# Nanobody substitutions against the copper chaperone PCu(A)C

The target was the copper chaperone PCu(A)C from Gemmatimonas, possibly a single domain of it.

Target sequence: MSACATAEPPPSGRIVTSAWARPADSGATGGAYLTILNADSVAVELVSASSPVAVATEVHETMEHDGMSHMMPRTTVPIAPRDSMVMKPGGLHLMLMQLTRALVVNDTIPMTLRFSRGDSVMVRIPVVSP

Starting nanobody, numbered sequentially rather than by an antibody scheme: QVQLVESGGGVVQAGGSLRLSCAASGSSFIILNMAWYRQAPGNVRRLVAAIITSSGRTNYEDSVRGRFTISRDNAENTVSLQMNSLKPEDTAIYYCNVDAFPSPDDPPYKSWGQGTQVTVSS

The predicted pose of the binder on its target:
Amino acid sequence: MSACATAEPPPSGRIVTSAWARPADSGATGGAYLTILNADSVAVELVSASSPVAVATEVHETMEHDGMSHMMPRTTVPIAPRDSMVMKPGGLHLMLMQLTRALVVNDTIPMTLRFSRGDSVMVRIPVVSP
Amino acid sequence: QVQLVESGGGVVQAGGSLRLSCAASGSSFIILNMAWYRQAPGNVRRLVAAIITSSGRTNYEDSVRGRFTISRDNAENTVSLQMNSLKPEDTAIYYCNVDAFPSPDDPPYKSWGQGTQVTVSS
Repeated sequence: MSACATAEPPPSGRIVTSAWARPADSGATGGAYLTILNADSVAVELVSASSPVAVATEVHETMEHDGMSHMMPRTTVPIAPRDSMVMKPGGLHLMLMQLTRALVVNDTIPMTLRFSRGDSVMVRIPVVSP
Repeated sequence: QVQLVESGGGVVQAGGSLRLSCAASGSSFIILNMAWYRQAPGNVRRLVAAIITSSGRTNYEDSVRGRFTISRDNAENTVSLQMNSLKPEDTAIYYCNVDAFPSPDDPPYKSWGQGTQVTVSS
């Protein structure tokens, strides 16, 4: 039996990548985007998000119908086993409602993402120029 | 562009009540947050109350909590502020404010009403 080289353990849990947010004024609604990999073999749902920079954080989905765009809030978003949920313009948004301070380019936003299996992930989301 | 039409300001005695109203109109916008701000002479404009349209969740400045109630008409982009137990310290110009999204993918811009004066006499 040939010996396999020792490899790093496979990723597990929820892993956040590609995070960014737009600049926004205090009191306004901000927008953030990220990708969540569900590295486990069991499906999960993103069930909530929160940040101290906003009174509430909601997931919204862009919907197009007959050339008109609108947004629908999502109470939960499922992530299949070993799959990713991608948030990007034209799709899913993290909406930061009633910002408690301005979001300025080069700042970071603390964000906590909570999942249906009871785990959470804290990330720092950079504010970038569009 | 979103246009905001405010009404309901006026002069009242301390302990009295007023109800402010603001209707948002215009073409092709999405509103997720509606608010009232106020500005007393010589001061900066400050948040009084806000309501998130999707959930109905409200937020109030400490000095008005329990006295003022923000509400939204389900069928329209209209926000109201019921102001009870008014005090002379509530004297200010009250401004309606919304975050208006030209599209879901664009950043919102703040839109403001012209302001309505509330004067509370002692």

All structures and binding outcomes here were estimated by computation, and none has been measured.

## 1. Positions 30 and 57

The first mutant combined I to T at position 30 in CDR1 with R to Q at position 57 in CDR2, and it came out ahead in the prediction. The binder's I30 had rested against target H70, whereas T30 lay against target M71 and hydrogen-bonded to its backbone, a role suited to a small hydroxyl-bearing residue. Binder R57 had touched target V55 and bonded to its backbone, while Q57 only grazed V55 and A56.

Elsewhere, binder F101 traded target T29 for M71, binder P104 gained a backbone-to-backbone hydrogen bond with target G90, and binder P107 met target R22. Binder L32 lost target H60 and M97. Neither substitution could be credited alone, and both entered the parent sequence.

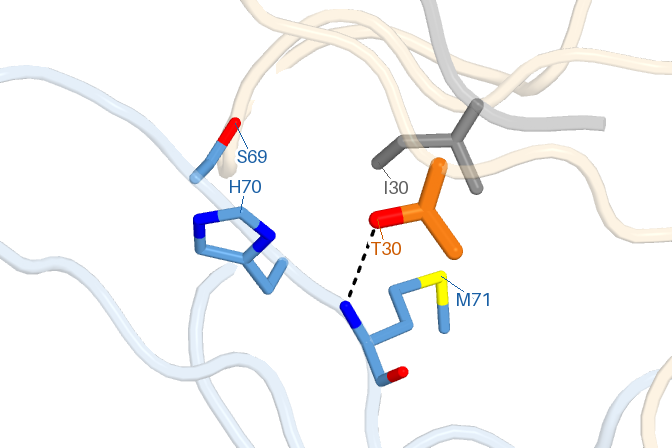
I to T at position 30 beside target S69, H70 and M71, with the old side chain gray, the new one orange and target residues blue. The close-ups each come from a single predicted structure, whose polar contacts are dashed; only those that persist from model to model count as bonds in the text.

## 2. Position 59

With N to M at position 59 in CDR2, the modelled interaction got much weaker. The binder's N59 had hydrogen-bonded to target Q98, and the mutant could not be placed reliably on the target. Methionine cannot stand in for an amide in such a pairing, which suggested that the bond mattered.

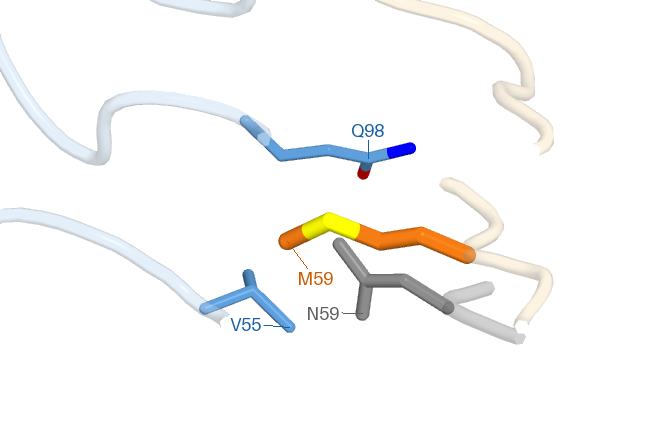
N to M at position 59, with target V55 and Q98.

## 3. Position 105

Changing D to G at position 105 in CDR3 gave a far poorer predicted binder, with no dependable placement. In the parent sequence, binder D105 only brushed target R22, too little contact to explain the loss. Glycine removes a negative charge and frees the backbone, and either effect may have contributed.

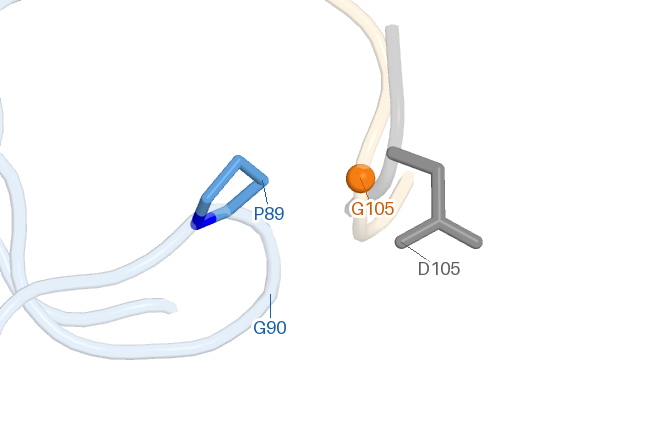
D to G at position 105, near target P89 and G90.

## 4. Positions 104 and 110

A mutant pairing P to G at position 104 with K to Y at position 110, both in CDR3, scored far below the parent sequence. Binder P104 had nestled against target T62 and S69 and shared a backbone hydrogen bond with G90. Binder K110 had bonded to the backbone of target G27 and leaned on A28. The mutant's binding mode was uncertain, and the loss of a rigid ring could not be separated from the loss of a positive charge.

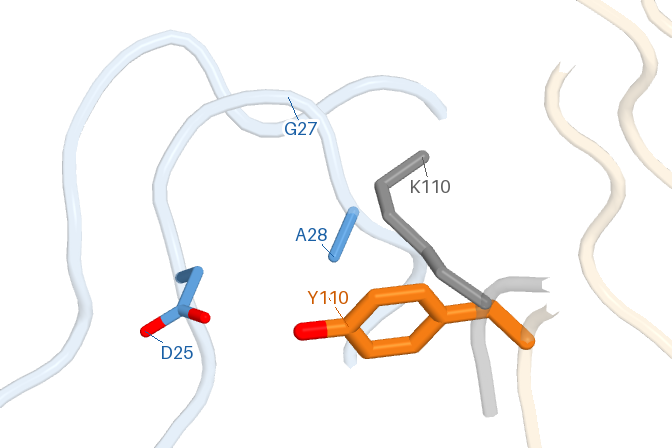
K to Y at position 110, laid onto the earlier design's pose, with target D25, G27 and A28.

## 5. Positions 50 and 105

Together, A to E at position 50 in CDR2 and D to N at position 105 in CDR3 came out far behind in the prediction, yielding no trustworthy complex. Binder A50 had only skimmed target Q98, as binder D105 had target R22, so the contacts explained little. Glutamate may have been too large or too charged for the alanine's site, or the charge at 105 may have been missed.

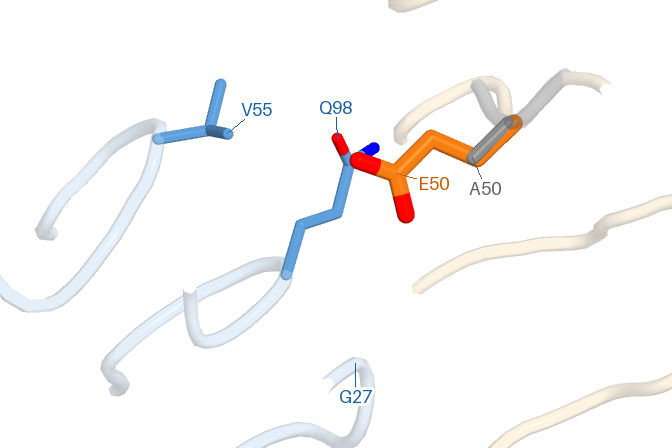
A to E at position 50, laid onto the earlier design's pose, with target G27, V55 and Q98.

## 6. Positions 55 and 104

The modelled interaction weakened sharply with S to T at position 55 in CDR2 plus P to F at position 104 in CDR3. Binder S55 had made only glancing contact with target E58, while binder P104 had engaged target T62, S69 and G90. The mutant found no convincing orientation. A bulky aromatic ring in place of a compact proline was a plausible cause, though the threonine could not be cleared.

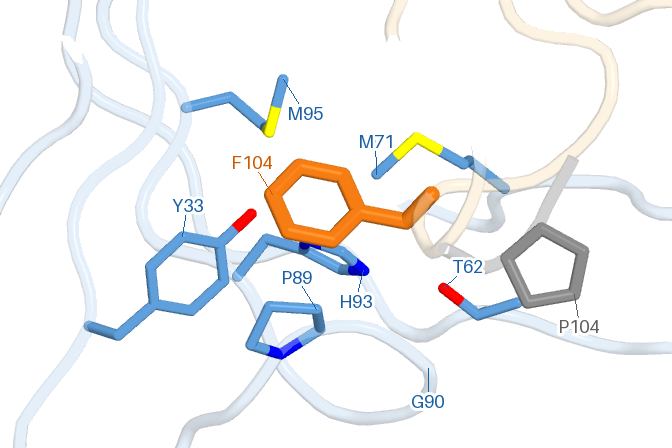
P to F at position 104, laid onto the earlier design's pose, among target residues including T62, P89, G90 and H93.

## 7. Position 57

The substitution Q to N at position 57 scored far below the parent sequence. It kept the amide and shortened the CDR2 side chain by one carbon, yet the complex could no longer be predicted with confidence. Binder Q57 had scarcely reached target V55 and A56, so its contacts did not account for the result.

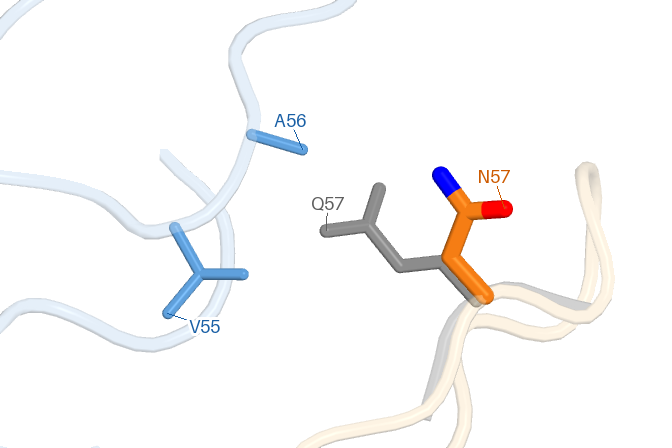
Q to N at position 57, beside target V55 and A56.

## 8. Position 110

The mutant with K to R at position 110 was a better predicted binder and became the parent sequence. Binder R110 stayed against target A28 but lacked the lysine's hydrogen bond to the G27 backbone, so no new contact explained the gain. Arginine keeps the positive charge and spreads it over a broad, flat group, which may have suited this target loop.

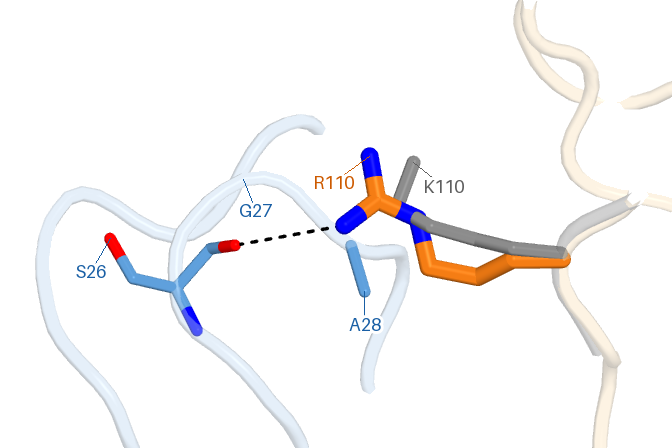
K to R at position 110, alongside target S26, G27 and A28.

## 9. Position 52

Replacing I with Y at position 52 in CDR2 left the mutant well behind in the prediction. Binder I52 had made a nonpolar contact with target M97, and the mutant had no reliable docked position. The longer, rigid tyrosine probably fitted poorly where a branched aliphatic side chain had sat.

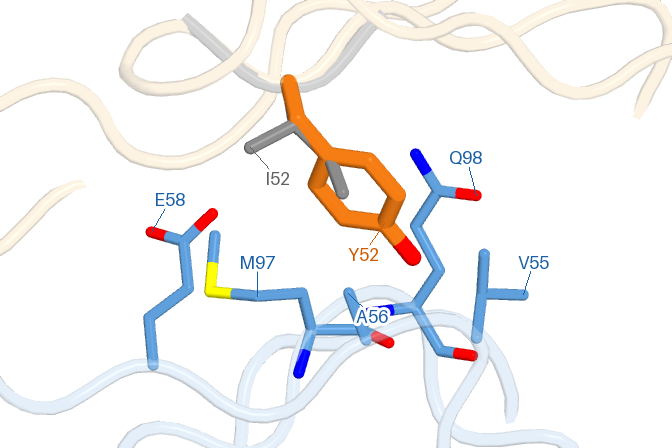
Position 52 changed from I to Y, laid onto the earlier design's pose, with target residues including E58, M97 and Q98.

## 10. Position 104

On its own, P to V at position 104 made the modelled interaction much weaker. Binder P104 had lain against target T62 and S69 with its backbone bonded to G90, and no credible arrangement emerged with valine. Because valine is also small and nonpolar, proline's restraint on the CDR3 backbone seemed the likelier requirement. That reading also fitted the double mutants carrying glycine or phenylalanine here.

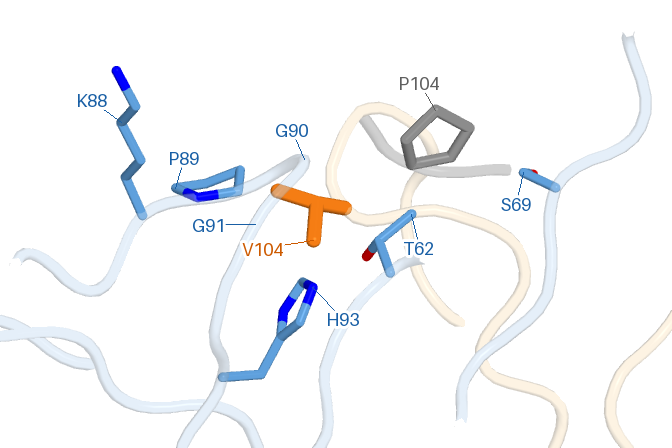
P to V at position 104, laid onto the earlier design's pose, near target residues including T62, S69 and G90.

## 11. Position 110

A far poorer predicted binder resulted from R to Q at position 110. Binder R110 had rested on target A28, whereas the mutant's placement was unresolved. Glutamine can still donate hydrogen bonds but is shorter and neutral, which pointed to a need for charge or reach.

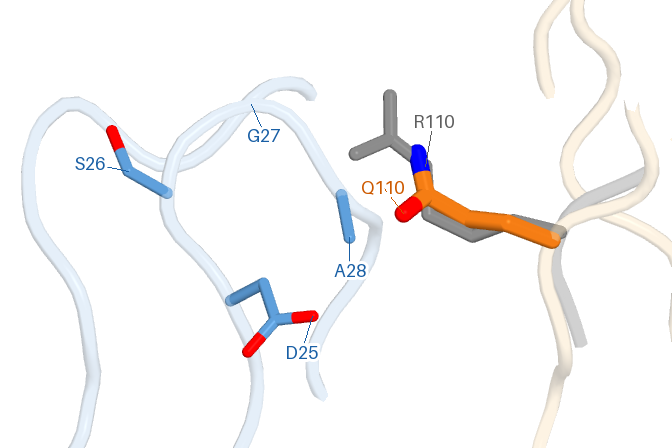
R to Q at position 110, with target D25, S26, G27 and A28.

## 12. Position 110

The mutant carrying R to L at position 110 scored far below the parent sequence, with no believable model of the complex. Leucine could in principle have replaced binder R110's contact with target A28, so nonpolar contact alone appeared insufficient. A preference for a long, positive side chain fitted every residue tried here. Attraction to the target's acidic D25, in the same loop, was one possible reason, although no such contact was seen.

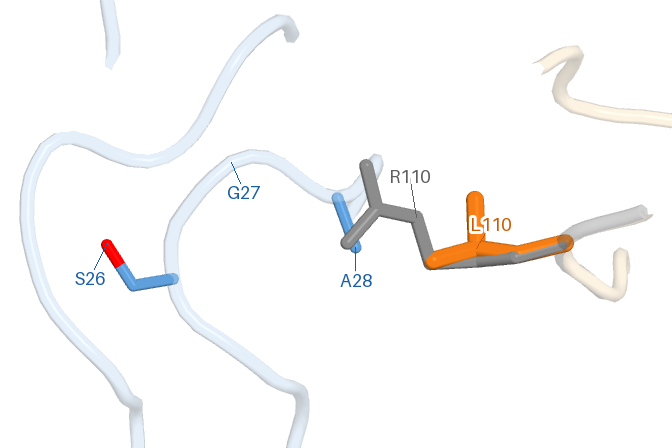
R to L at position 110, laid onto the earlier design's pose, beside target S26, G27 and A28.

## 13. Position 101

With F to L at position 101 in CDR3, the design fell far behind in the prediction. Binder F101 had pressed against target M71 and H93, but L101 reached only M71. Binder P104 lost its backbone bond to target G90 and gained contact with H70, binder D105 bonded to the G90 backbone instead, and binder L32 met target T29. These gains did not compensate, suggesting that the broad aromatic ring both covered the surface and helped seat the loop.

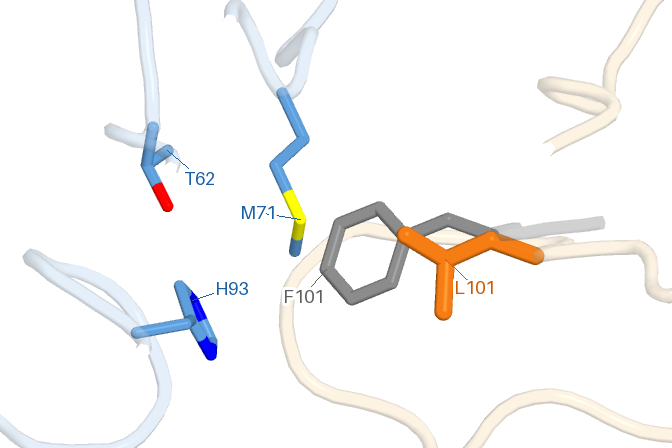
F to L at position 101, with target T62, M71 and H93.

## 14. Position 102

The modelled interaction got stronger with P to G at position 102 in CDR3, and this mutant became the parent sequence. Binder P102 had made no consistent target contact, and G102 only just reached target S69. The larger changes were next door: binder F101 gained target S69 and H70, while binder P104 lost T62. Glycine's flexibility may have let the neighbouring aromatic ring settle more fully onto the target.

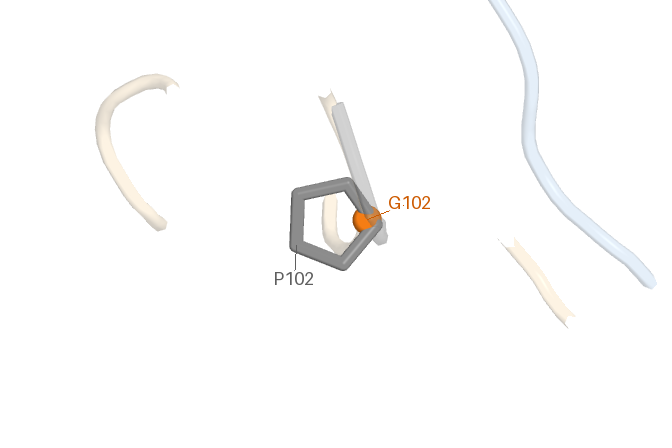
P to G at position 102, with no target residue close enough to be drawn.

## 15. Position 105

Substituting D to M at position 105 produced a much poorer predicted binder whose position on the target was uncertain. Binder D105 had hydrogen-bonded to target R22 through its own backbone, which methionine also has, so that contact did not explain the drop. Like glycine and asparagine before it, methionine removed the carboxylate, which may have supported the loop's shape or complemented the positive R22.

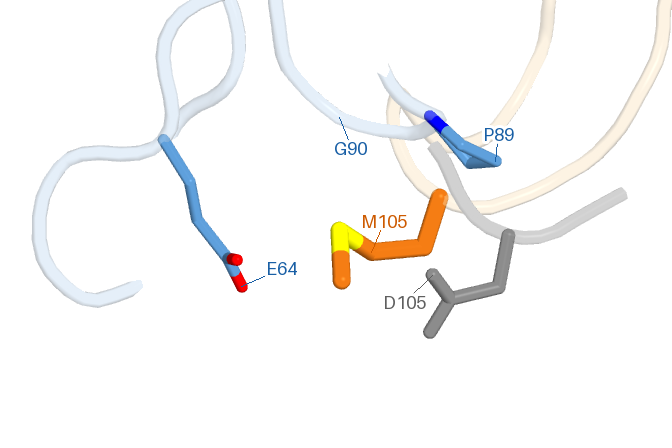
D to M at position 105, near target E64, P89 and G90.

## 16. Position 52

The mutant with I to N at position 52 scored far below the parent sequence. Binder I52 had fitted against target M97 and Q98, and N52 exchanged those contacts for a hydrogen bond to target E58. Binder P108 also lost target T29. The polar bond apparently could not replace the nonpolar fit, and with the tyrosine result this suggested a site suited to a medium-sized aliphatic residue.

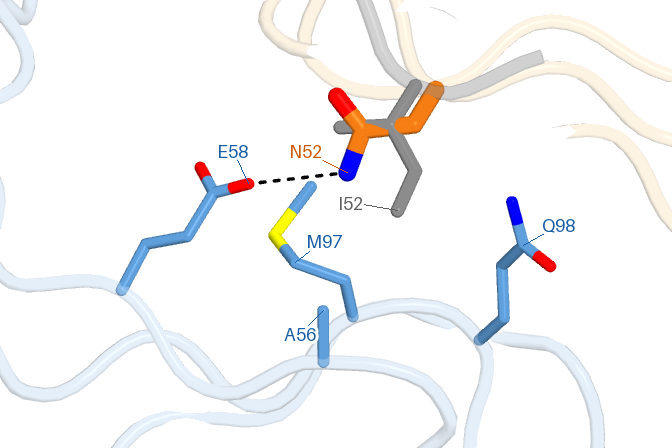
I to N at position 52, with target A56, E58, M97 and Q98.

## Final design and the target's preferences

The best design was mutant 14, a far better predicted binder than the starting nanobody, with a confidently modelled interface. It carried I to T at position 30, R to Q at position 57, P to G at position 102 and K to R at position 110.

Final sequence: QVQLVESGGGVVQAGGSLRLSCAASGSSFTILNMAWYRQAPGNVRRLVAAIITSSGQTNYEDSVRGRFTISRDNAENTVSLQMNSLKPEDTAIYYCNVDAFGSPDDPPYRSWGQGTQVTVSS

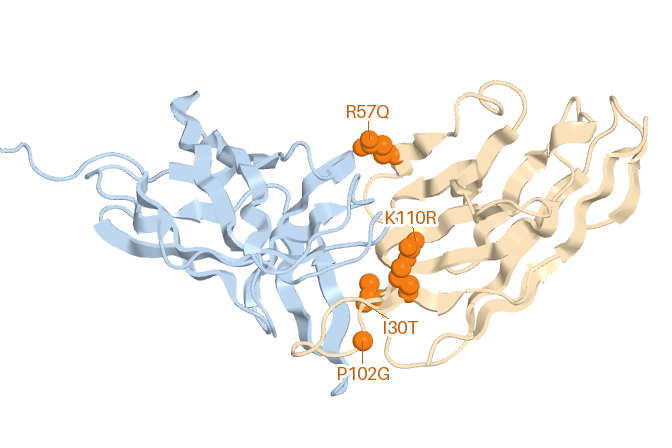
The whole final complex, with the target pale blue, the binder pale orange and side chains that differ from the start as orange spheres.

In CDR3, the predictions favored an aromatic F101 spread across target T62, S69, H70 and M71, followed by a flexible G102. They also favored a rigid P104 at target S69 and G90, an acidic D105 near target R22, and a long, positive residue at 110 against target A28, with arginine ahead of lysine.

In CDR2, they favored aliphatic I52 against target M97 and Q98, and the amide of N59 bonded to Q98. At binder position 57, glutamine did far better than asparagine for unclear reasons. In CDR1, T30 bonded to the target M71 backbone, but was tested only together with Q57.

Other contacts were never varied, so their importance remained unknown. Binder L32 met target M71, binder N33 bonded to target Q98, and binder S54 engaged target E58 and P73. Binder D99 held target A28 and T29, binder P107 lay against target R22, and binder P108 against target T29 and M95.

The predictions argued against removing the binder's charges at 105 or 110, replacing the proline at 104, shrinking the ring at 101, losing the amide at 59, or placing a bulky or polar residue at 52. Even lightly touching residues proved sensitive, and a new hydrogen bond did not make up for lost nonpolar contact.